Engineer: The target is the single-stranded DNA-binding protein from Rountreeviridae: MALQFNTIGFINFNKDYNKVLKSGAITVSFTSSTKNKDGEYETQYFNGLIPAKLAQHVKPFLNKELVKISGIASQAQKGYINFTILEVQQYKKETKSDVTDNDLPF

The starting antibody Fv is: VH: EVQLQQSGAELVKPGSSVKISCKTSGDTDTDIYINWVKQSHGKSLEWIGNIYPDTGDTRYNQKFKGKATLTVDKSSSTAYIQLNSLTSEDSAVYYCARQEFDENIWGFTGMDYWGQGTTLTVSS VL: DIVMTQSPASLSASVGDTVTITCRASEFIRAYLTWYQQKQGGSPQLLVYAADTRADAVPSRFSGSGSGTQFSLKINRLQPEDFGTYYCQHGIFSSGAFGGGTKLEIK

Predicted structure:
């Protein structure tokens, strides 16, 4: 049984850190925030992969609004945990974005 | 067994141009980028830019736009840096270095293989 | 432009010592920090990437740590071959900024 994950956060593509693979899959960065013991939010960043078949569905959410993100986690080499994103859903009605779709390489 | 072999030392006059080559060998089916790095005598390293050989796409450190032009000849597995309008401040060792995208961790590595360096001397 | 501030600029230590070199980014860079070693007369060599991932064949006495803006390279049980200059680097594509270097001299 695969380890499942679910979070609310931002999902970002930045060509300085992320790549469109030859398969058409896309690596991304996504966030998850938690409160620490002092009541302040701490944002964590994770590396994820969007399968090629989901790339066009996820594109409108990249670098924009807060979303629901879910999928499976697996061990990778060198102690990394790989997050395969299987679903991205709108979390809020309004969207905010500083990045246009013209900046995406797909 | 990956090797990056750079062209030899250059002694040139101010105002001229120079082109330094970097031939890669021993590579396999990995996605790689060729980076160029400057090191002036007794000083730190400066990233100049990189090139993706599959597409020829380049990125430049803003400081080196207009100074450096990166190109690649895929058929010979050779990357080039051309430096224009040379001054004594361009005197340095220039390195090429390979960087890959590691599909096992879905991320870029550092520059894991470096050329031997090419010394450029610009003298009046 | 992101500035990487490395300290100390130079460091003397004895074989067997443990040393720590630090690197501070002028803005948040997550874990995108790389460490290089350059021995005198040689090309830089990759030690650590992604803040804490050792490159292949790098001895376990080298360890990287940190995230955000503050990063460290720790070298346990210094060996004579560890002499040289150490550099940190951020943002492989966007700025490629290197720290000023730390020269490690063995007493």
């Amino acid at each position: 049984m695969a380890l499942q994950f679910n979070t609310i956060g931002f999902i970002n593509f930045n060509k300085d850190y992320n790549k469109v693979l030859k398969s058409g899959a896309i690596t991304v960065s996504f966030t998850s925030s938690t409160k620490n013991k002092d009541g302040e939010y701490e944002t964590q960043y994770f590396n994820g992969l969007i399968p090629a078949k989901l790339a066009q569905h996820v594109k409108p959410f990249l670098n924009k609004e807060l979303v629901k993100i879910s999928g499976i986690a697996s061990q990778a080499q060198k102690g990394y945990i790989n997050f395969t994103i299987l679903e991205v859903q709108q979390y809020k009605k309004e969207t905010k974005s500083d990045v246009t779709d013209n900046d995406l390489p797909f | 067994e990956v090797q990056l072999q750079q062209s030899g030392a250059e002694l040139v006059k101010p105002g001229s141009s120079v082109k330094i080559s970097c031939k890669t060998s021993g590579d396999t089916d990995t996605d790689i980028y060729i980076n160029w790095v400057k090191q002036s005598h007794g000083k730190s390293l400066e990233w100049i830019g990189n090139i993706y050989p599959d597409t020829g796409d380049t990125r430049y450190n803003q400081k080196f736009k207009g100074k450096a032009t990166l190109t690649v000849d895929k058929s010979s597995s050779t990357a080039y840096i051309q430096l224009n309008s040379l001054t004594s401040e361009d005197s340095a060792v220039y390195y090429c270095a390979r960087q890959e995208f590691d599909e096992n961790i879905w991320g870029f590595t550092g520059m894991d293989y470096w050329g031997q360096g090419t010394t450029l001397t610009v003298s009046s | 432009d992101i500035v990487m501030t490395q300290s100390p600029a130079s460091l003397s230590a004895s074989v067997g010592d443990t040393v720590t070199i630090t690197c501070r980014a002028s803005e948040f860079i997550r874990a995108y920090l790389t460490w290089y070693q350059q021995k005198q007369g040689g090309s830089p060599q990759l030690l650590v990437y992604a803040a804490d991932t050792r490159a292949d064949a790098v001895p376990s006495r080298f360890s990287g740590s940190g995230s955000g803006t503050q990063f460290s390279l720790k070298i346990n049980r210094l060996q004579p071959e560890d002499f040289g200059t150490y550099y940190c680097q951020h943002g492989i594509f966007s700025s490629g900024a290197f720290g000023g270097g730390t020269k490690l001299e063995i007493k």

Analyst: Structures and outcomes here are computed rather than measured, with each effect reflecting how a predicted interface scores.

Engineer: Numbering sequentially along each chain, what do VH I105S and F108W, both in CDR-H3, do?

Analyst: This mutant is predicted to bind far worse. Originally VH I105 rests against target Y80, and VH F108 against target Y17. Serine may offer too little hydrophobic surface, or tryptophan too much bulk, but no reliable pose emerges to show either.

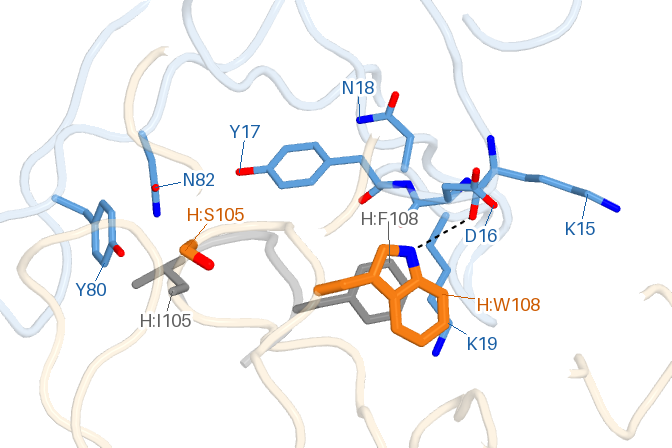
VH I105S and F108W near target Y17 and Y80, with old side chains gray, new ones orange and target residues blue. These views use one predicted model apiece and draw its polar contacts as dashes; some don't hold up in repeat predictions, and the text doesn't count them.

Engineer: What about VH I105L with W106S?

Analyst: It is far inferior by the score, and its placement is uncertain. VH W106 covers target T27, G48, L49, N82, F83 and T84. A small, polar serine probably leaves that patch bare, though VH I105L may contribute.

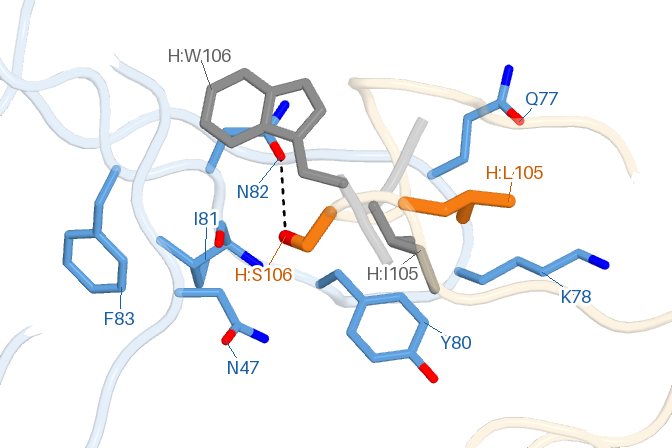
VH W106S and I105L beside target N47, Y80, N82 and F83.

Engineer: And VL Y32F in CDR-L1, with Y49R in the framework?

Analyst: Predicted binding is worse, without a dependable pose. In the baseline, VL Y32 lies against target Y17 and VL Y49 hydrogen-bonds to target K78. Phenylalanine keeps the ring, while arginine could put an unwelcome positive charge near that lysine.

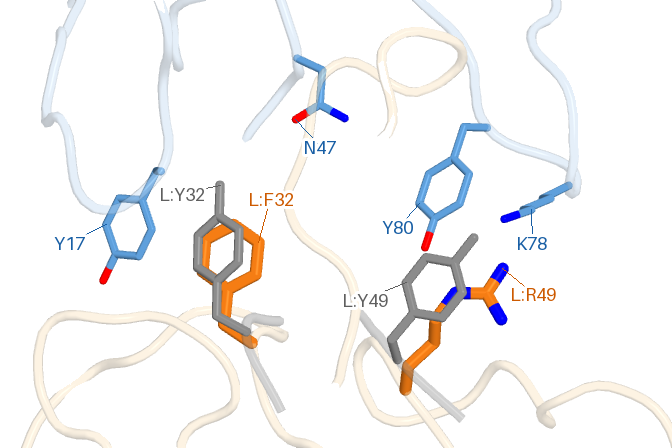
VL Y32F and Y49R with target Y17, N47, K78 and Y80.

Engineer: How does VH D31W in CDR-H1 fare with VL Y32E?

Analyst: Far worse by the score. VH D31 forms salt bridges with target K19 and K22, which tryptophan cannot make, and glutamate removes the ring that meets target Y17. Either loss could matter; the new contacts cannot be placed reliably.

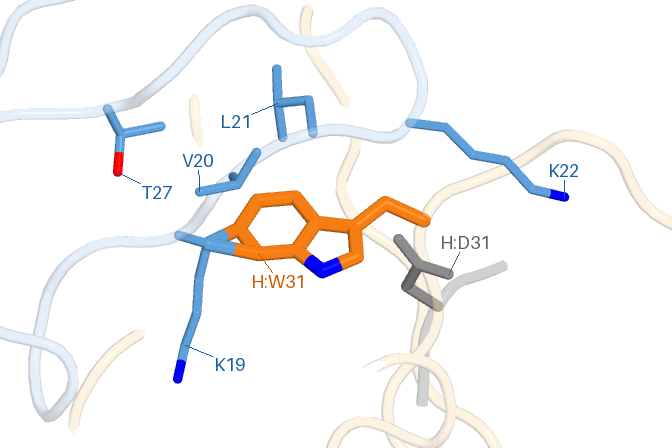
VH D31W beside target K19, L21 and K22.

Engineer: Suppose VL Y49R comes with VH F101Y in CDR-H3.

Analyst: That pair is predicted to bind far worse. VH F101 nestles against target K19, L21 and T27, where an added hydroxyl might be hard to bury. With no trustworthy pose, and arginine again replacing the partner of target K78, the cause stays open.

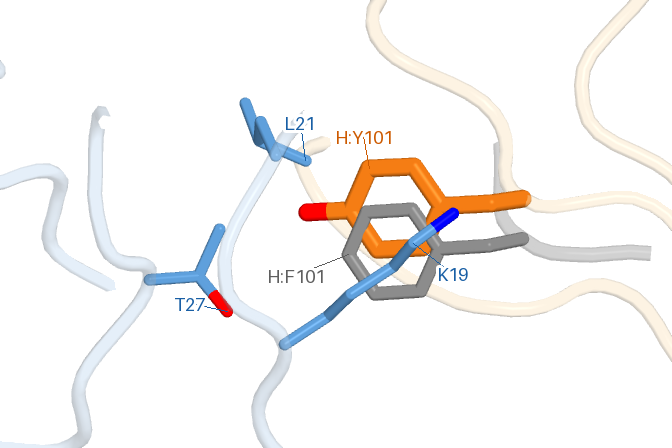
VH F101Y with target K19, L21 and T27.

Engineer: What happens with VH Y33Q in CDR-H1 and N104H in CDR-H3?

Analyst: The score puts it far below the baseline. VH Y33 only grazes target K19, whereas VH N104 hydrogen-bonds to target Q77 and, through its backbone, N82. Histidine may fit poorly there, but the modelled arrangement is too uncertain to tell.

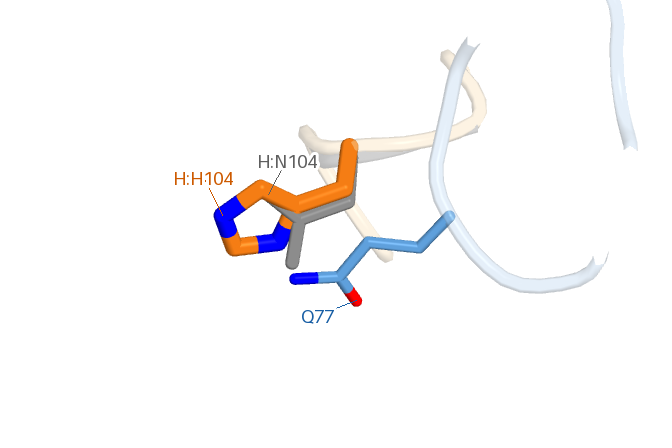
VH N104H next to target Q77.

Engineer: And VH W106L, with VL I92P in CDR-L3?

Analyst: This mutant is predicted to bind far better and becomes the baseline. VH L106 keeps target T27, G48 and L49, gives up N82, F83 and T84, and adds packing and a backbone hydrogen bond with N47. Elsewhere, VH D31 gains packing against target K22 and VH Y33 bonds to K19, while VH N104 and VL Y49 lose their hydrogen bonds. Perhaps leucine lets the loop settle against the target strand. VL position 92 makes no lasting contact before or after, but proline could shape its loop, so neither replacement earns sole credit.

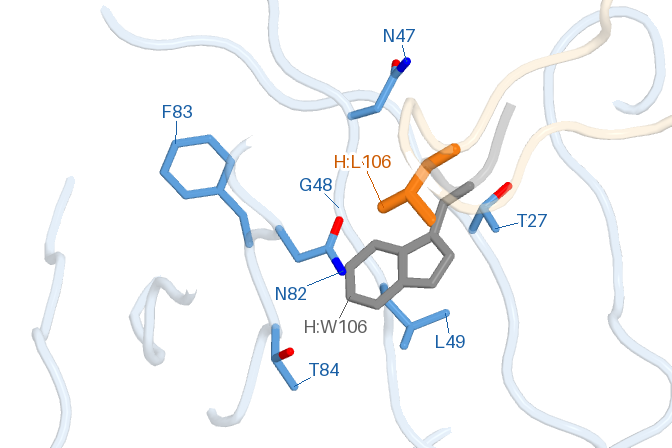
VH W106L among target T27, N47, G48, L49 and N82.

Engineer: From that baseline, what do VH F101N and VL Y32R do?

Analyst: They are far inferior by the score. VH N101 keeps target K19 and L21 and bonds to the V20 backbone, but loses T27. VL R32 still meets target Y17. Despite new VL contacts elsewhere, the salt bridges from VH D31 to target K19 and VH R59 to target D16 disappear. Polar side chains seem poor substitutes for one or both rings.

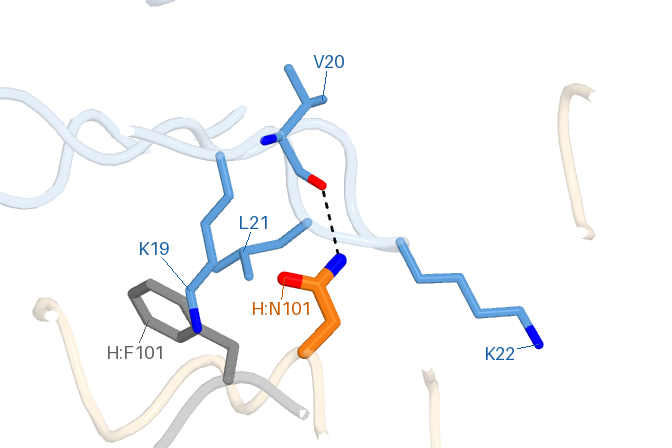
VH F101N near target K19, V20 and L21, with the old binder laid onto the new pose.

Engineer: How about VH R59D in CDR-H2 with VL Y32F?

Analyst: It is predicted to bind worse. VH R59 pairs with target D16 and bonds to the K15 backbone. Aspartate bridges to target K15 instead, but sits close to D16, probably at the cost of repulsion. VL F32 keeps target Y17, while VH L106 loses its backbone bond to N47.

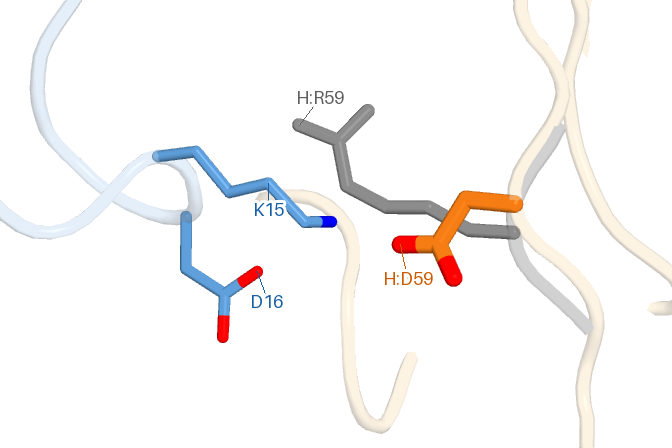
VH R59D beside target K15 and D16.

Engineer: What of VH F101T with VL F93H in CDR-L3?

Analyst: Predicted binding is far worse, and no credible pose remains. Both replacements remove a phenyl ring, one lying against target K19, L21 and T27, the other against target D16. Lost nonpolar packing is a plausible cause.

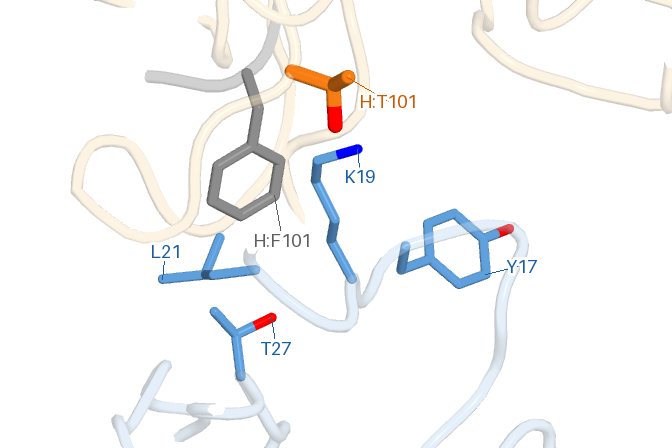
VH F101T near target K19, L21 and T27, with the mutant laid onto the baseline's pose.

Engineer: And VH I105K with VL P92F?

Analyst: That mutant is inferior by the score. Lysine preserves isoleucine's packing against target Y80 and its backbone bond to N47, and VL position 92 still has no stable contact. However, VL T53 loses its hydrogen bond to target Y80, and VH D31 its packing against K22, so the effect may be indirect.

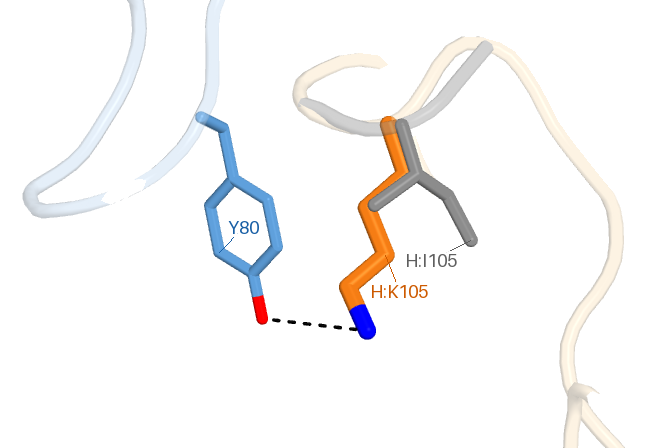
VH I105K next to target Y80.

Engineer: What do VH N104D and F108L give?

Analyst: They are predicted to bind worse. VH D104 sits against target Q77, which asparagine only brushes, and VL Y49 regains its bond to K78. But VH L108 loses phenylalanine's hold on target Y17 and K19, perhaps for lack of reach, and VH L106 loses its backbone bond to N47.

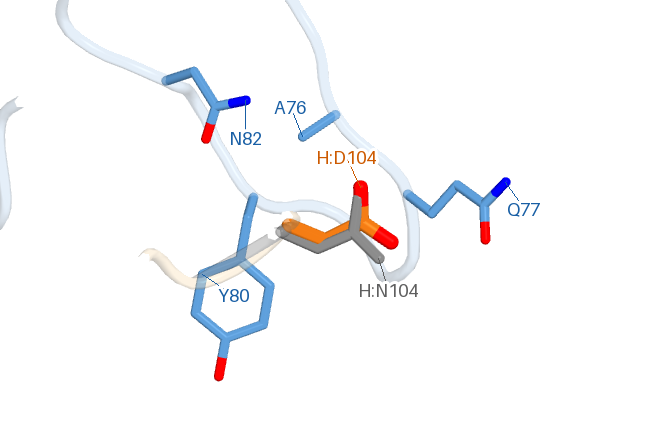
VH N104D with target A76, Q77, Y80 and N82.

Engineer: How does VH E103Q in CDR-H3 do with VL R30N in CDR-L1?

Analyst: By the score, it is far inferior. VH position 103 only skims target L21 and N82 either way. VL N30 stays against target Y45 but lacks arginine's hydrogen bond to S29, and VH D31 loses packing against K22. These modest changes do not readily explain so large a drop.

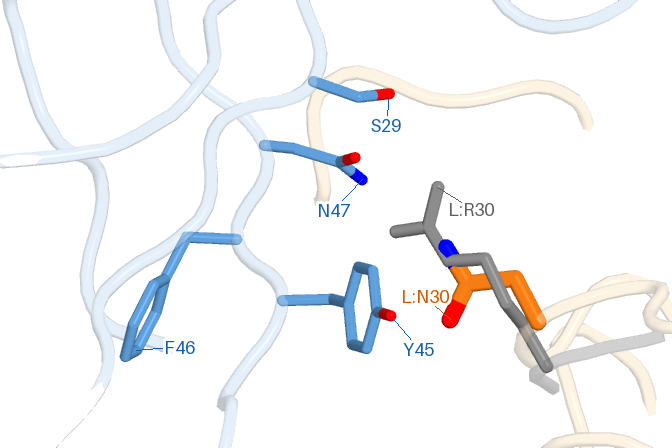
VL R30N near target S29 and Y45.

Engineer: And VL R30M with S94T in CDR-L3?

Analyst: This one is also predicted to bind far worse. Methionine contacts target Y17 and Y45, and threonine meets target D16 more fully than serine does. Yet the bond to target S29 and VH D31's packing against K22 vanish again, suggesting that extra packing cannot replace arginine's polar end.

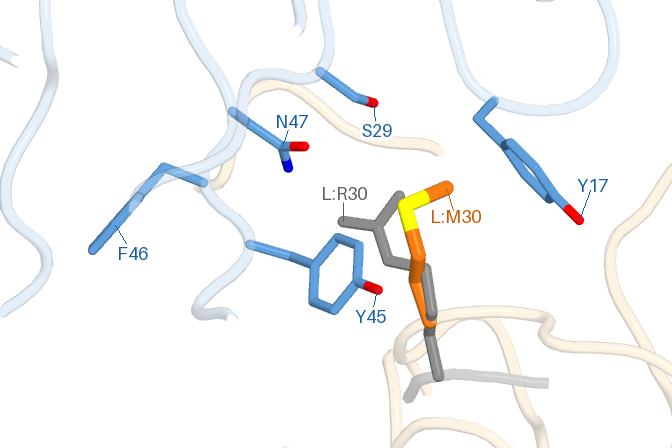
VL R30M with target Y17, S29 and Y45.

Engineer: What if VH N104D accompanies VH L106F?

Analyst: The result is inferior by the score. VH F106 keeps leucine's packing partners and adds target N82, VH D104 makes a backbone bond to N82, and VL Y49 bonds to K78. The backbone bond from VH position 106 to target N47 is lost, which may outweigh those gains.

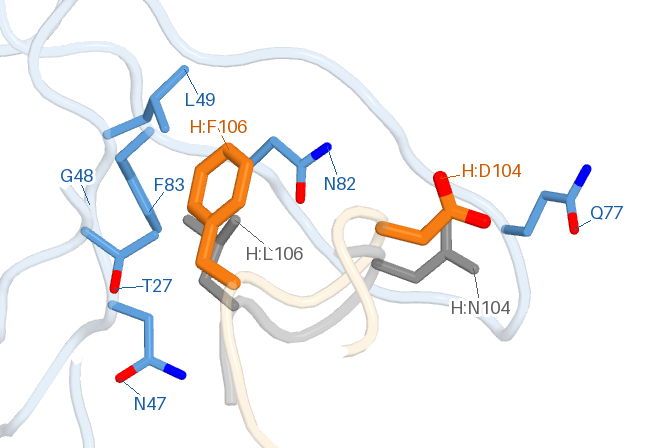
VH L106F and N104D among target N47, L49, Q77 and N82.

Engineer: How about VH F108M with VL F93Y?

Analyst: It is predicted to bind far worse, with no well-defined pose. Methionine removes the ring against target Y17 and K19, while tyrosine adds a hydroxyl to the ring beside target D16. Either could disturb the fit to this target loop.

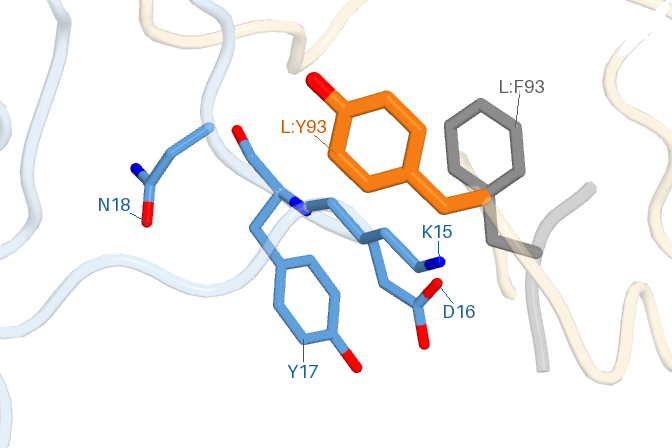
VL F93Y near target D16 and Y17, with the mutant laid onto the baseline's pose.

Engineer: And VH Q99P in CDR-H3 with VL D52S in CDR-L2?

Analyst: This mutant is superior by the score, and both replacements are kept. Neither position steadily touches the target, before or after. Elsewhere, VH D29 gains a salt bridge to target K19, VH I32 meets K19, and VH Y33 trades its bond to K19 for packing against K15. Packing is lost between VH D31 and target K22, and between VH L106 and target T27. A change in loop shape is possible, but the contacts do not establish the cause.

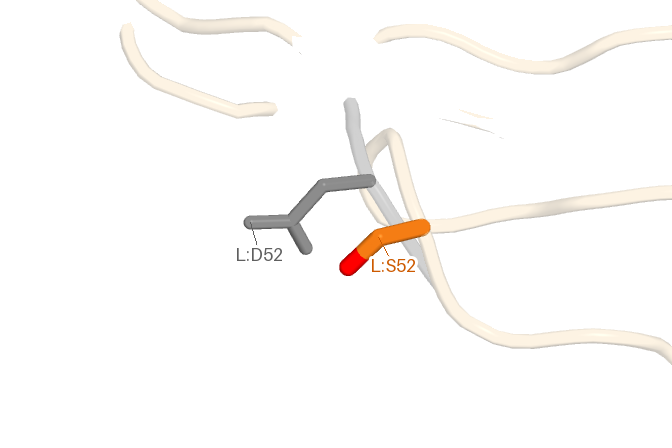
VL D52S, with no target residue close enough to be drawn.

Engineer: Which design is best overall?

Analyst: The one carrying VH Q99P and W106L with VL D52S and I92P, predicted to bind far better than the start, with a confidently modelled interface: VH: EVQLQQSGAELVKPGSSVKISCKTSGDTDTDIYINWVKQSHGKSLEWIGNIYPDTGDTRYNQKFKGKATLTVDKSSSTAYIQLNSLTSEDSAVYYCARPEFDENILGFTGMDYWGQGTTLTVSS VL: DIVMTQSPASLSASVGDTVTITCRASEFIRAYLTWYQQKQGGSPQLLVYAASTRADAVPSRFSGSGSGTQFSLKINRLQPEDFGTYYCQHGPFSSGAFGGGTKLEIK

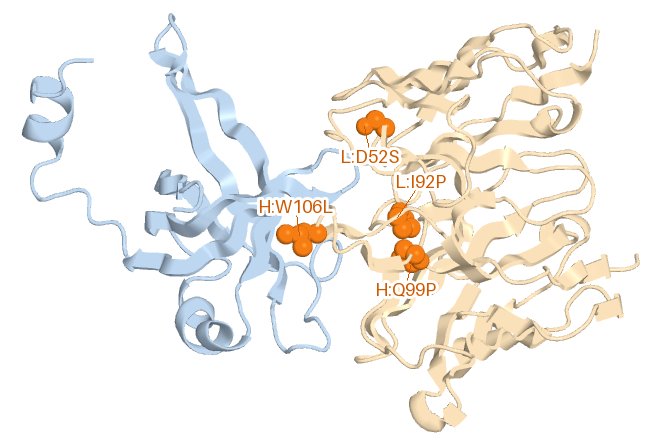
The whole final complex, with the target pale blue, the binder pale orange and side chains that differ from the start as orange spheres.

Engineer: What does this target want from a binder?

Analyst: The predictions favor aliphatic side chains against its strands: VH I105 on target Y80 and VH L106 on target N47, G48 and L49, both with backbone bonds to N47. Around the target loop from K15 to L21, they favor aromatic rings at VH F101, VH F108, VL Y32 and VL F93. Complementary charges surround that packing, with VH D29 and D31 facing target K19, VH D57 facing K15, and VH R59 facing D16. Arginine also appears preferred at VL position 30 beside target Y45, although its bond to S29 is not evident in the final model.

The predictions disfavor removing those rings, putting like charges near target D16 or K78, and giving up the VH L106 backbone bond for more bulk. Positions without direct contact are worth varying too. Since every mutant pairs two replacements, each single-position preference remains an inference.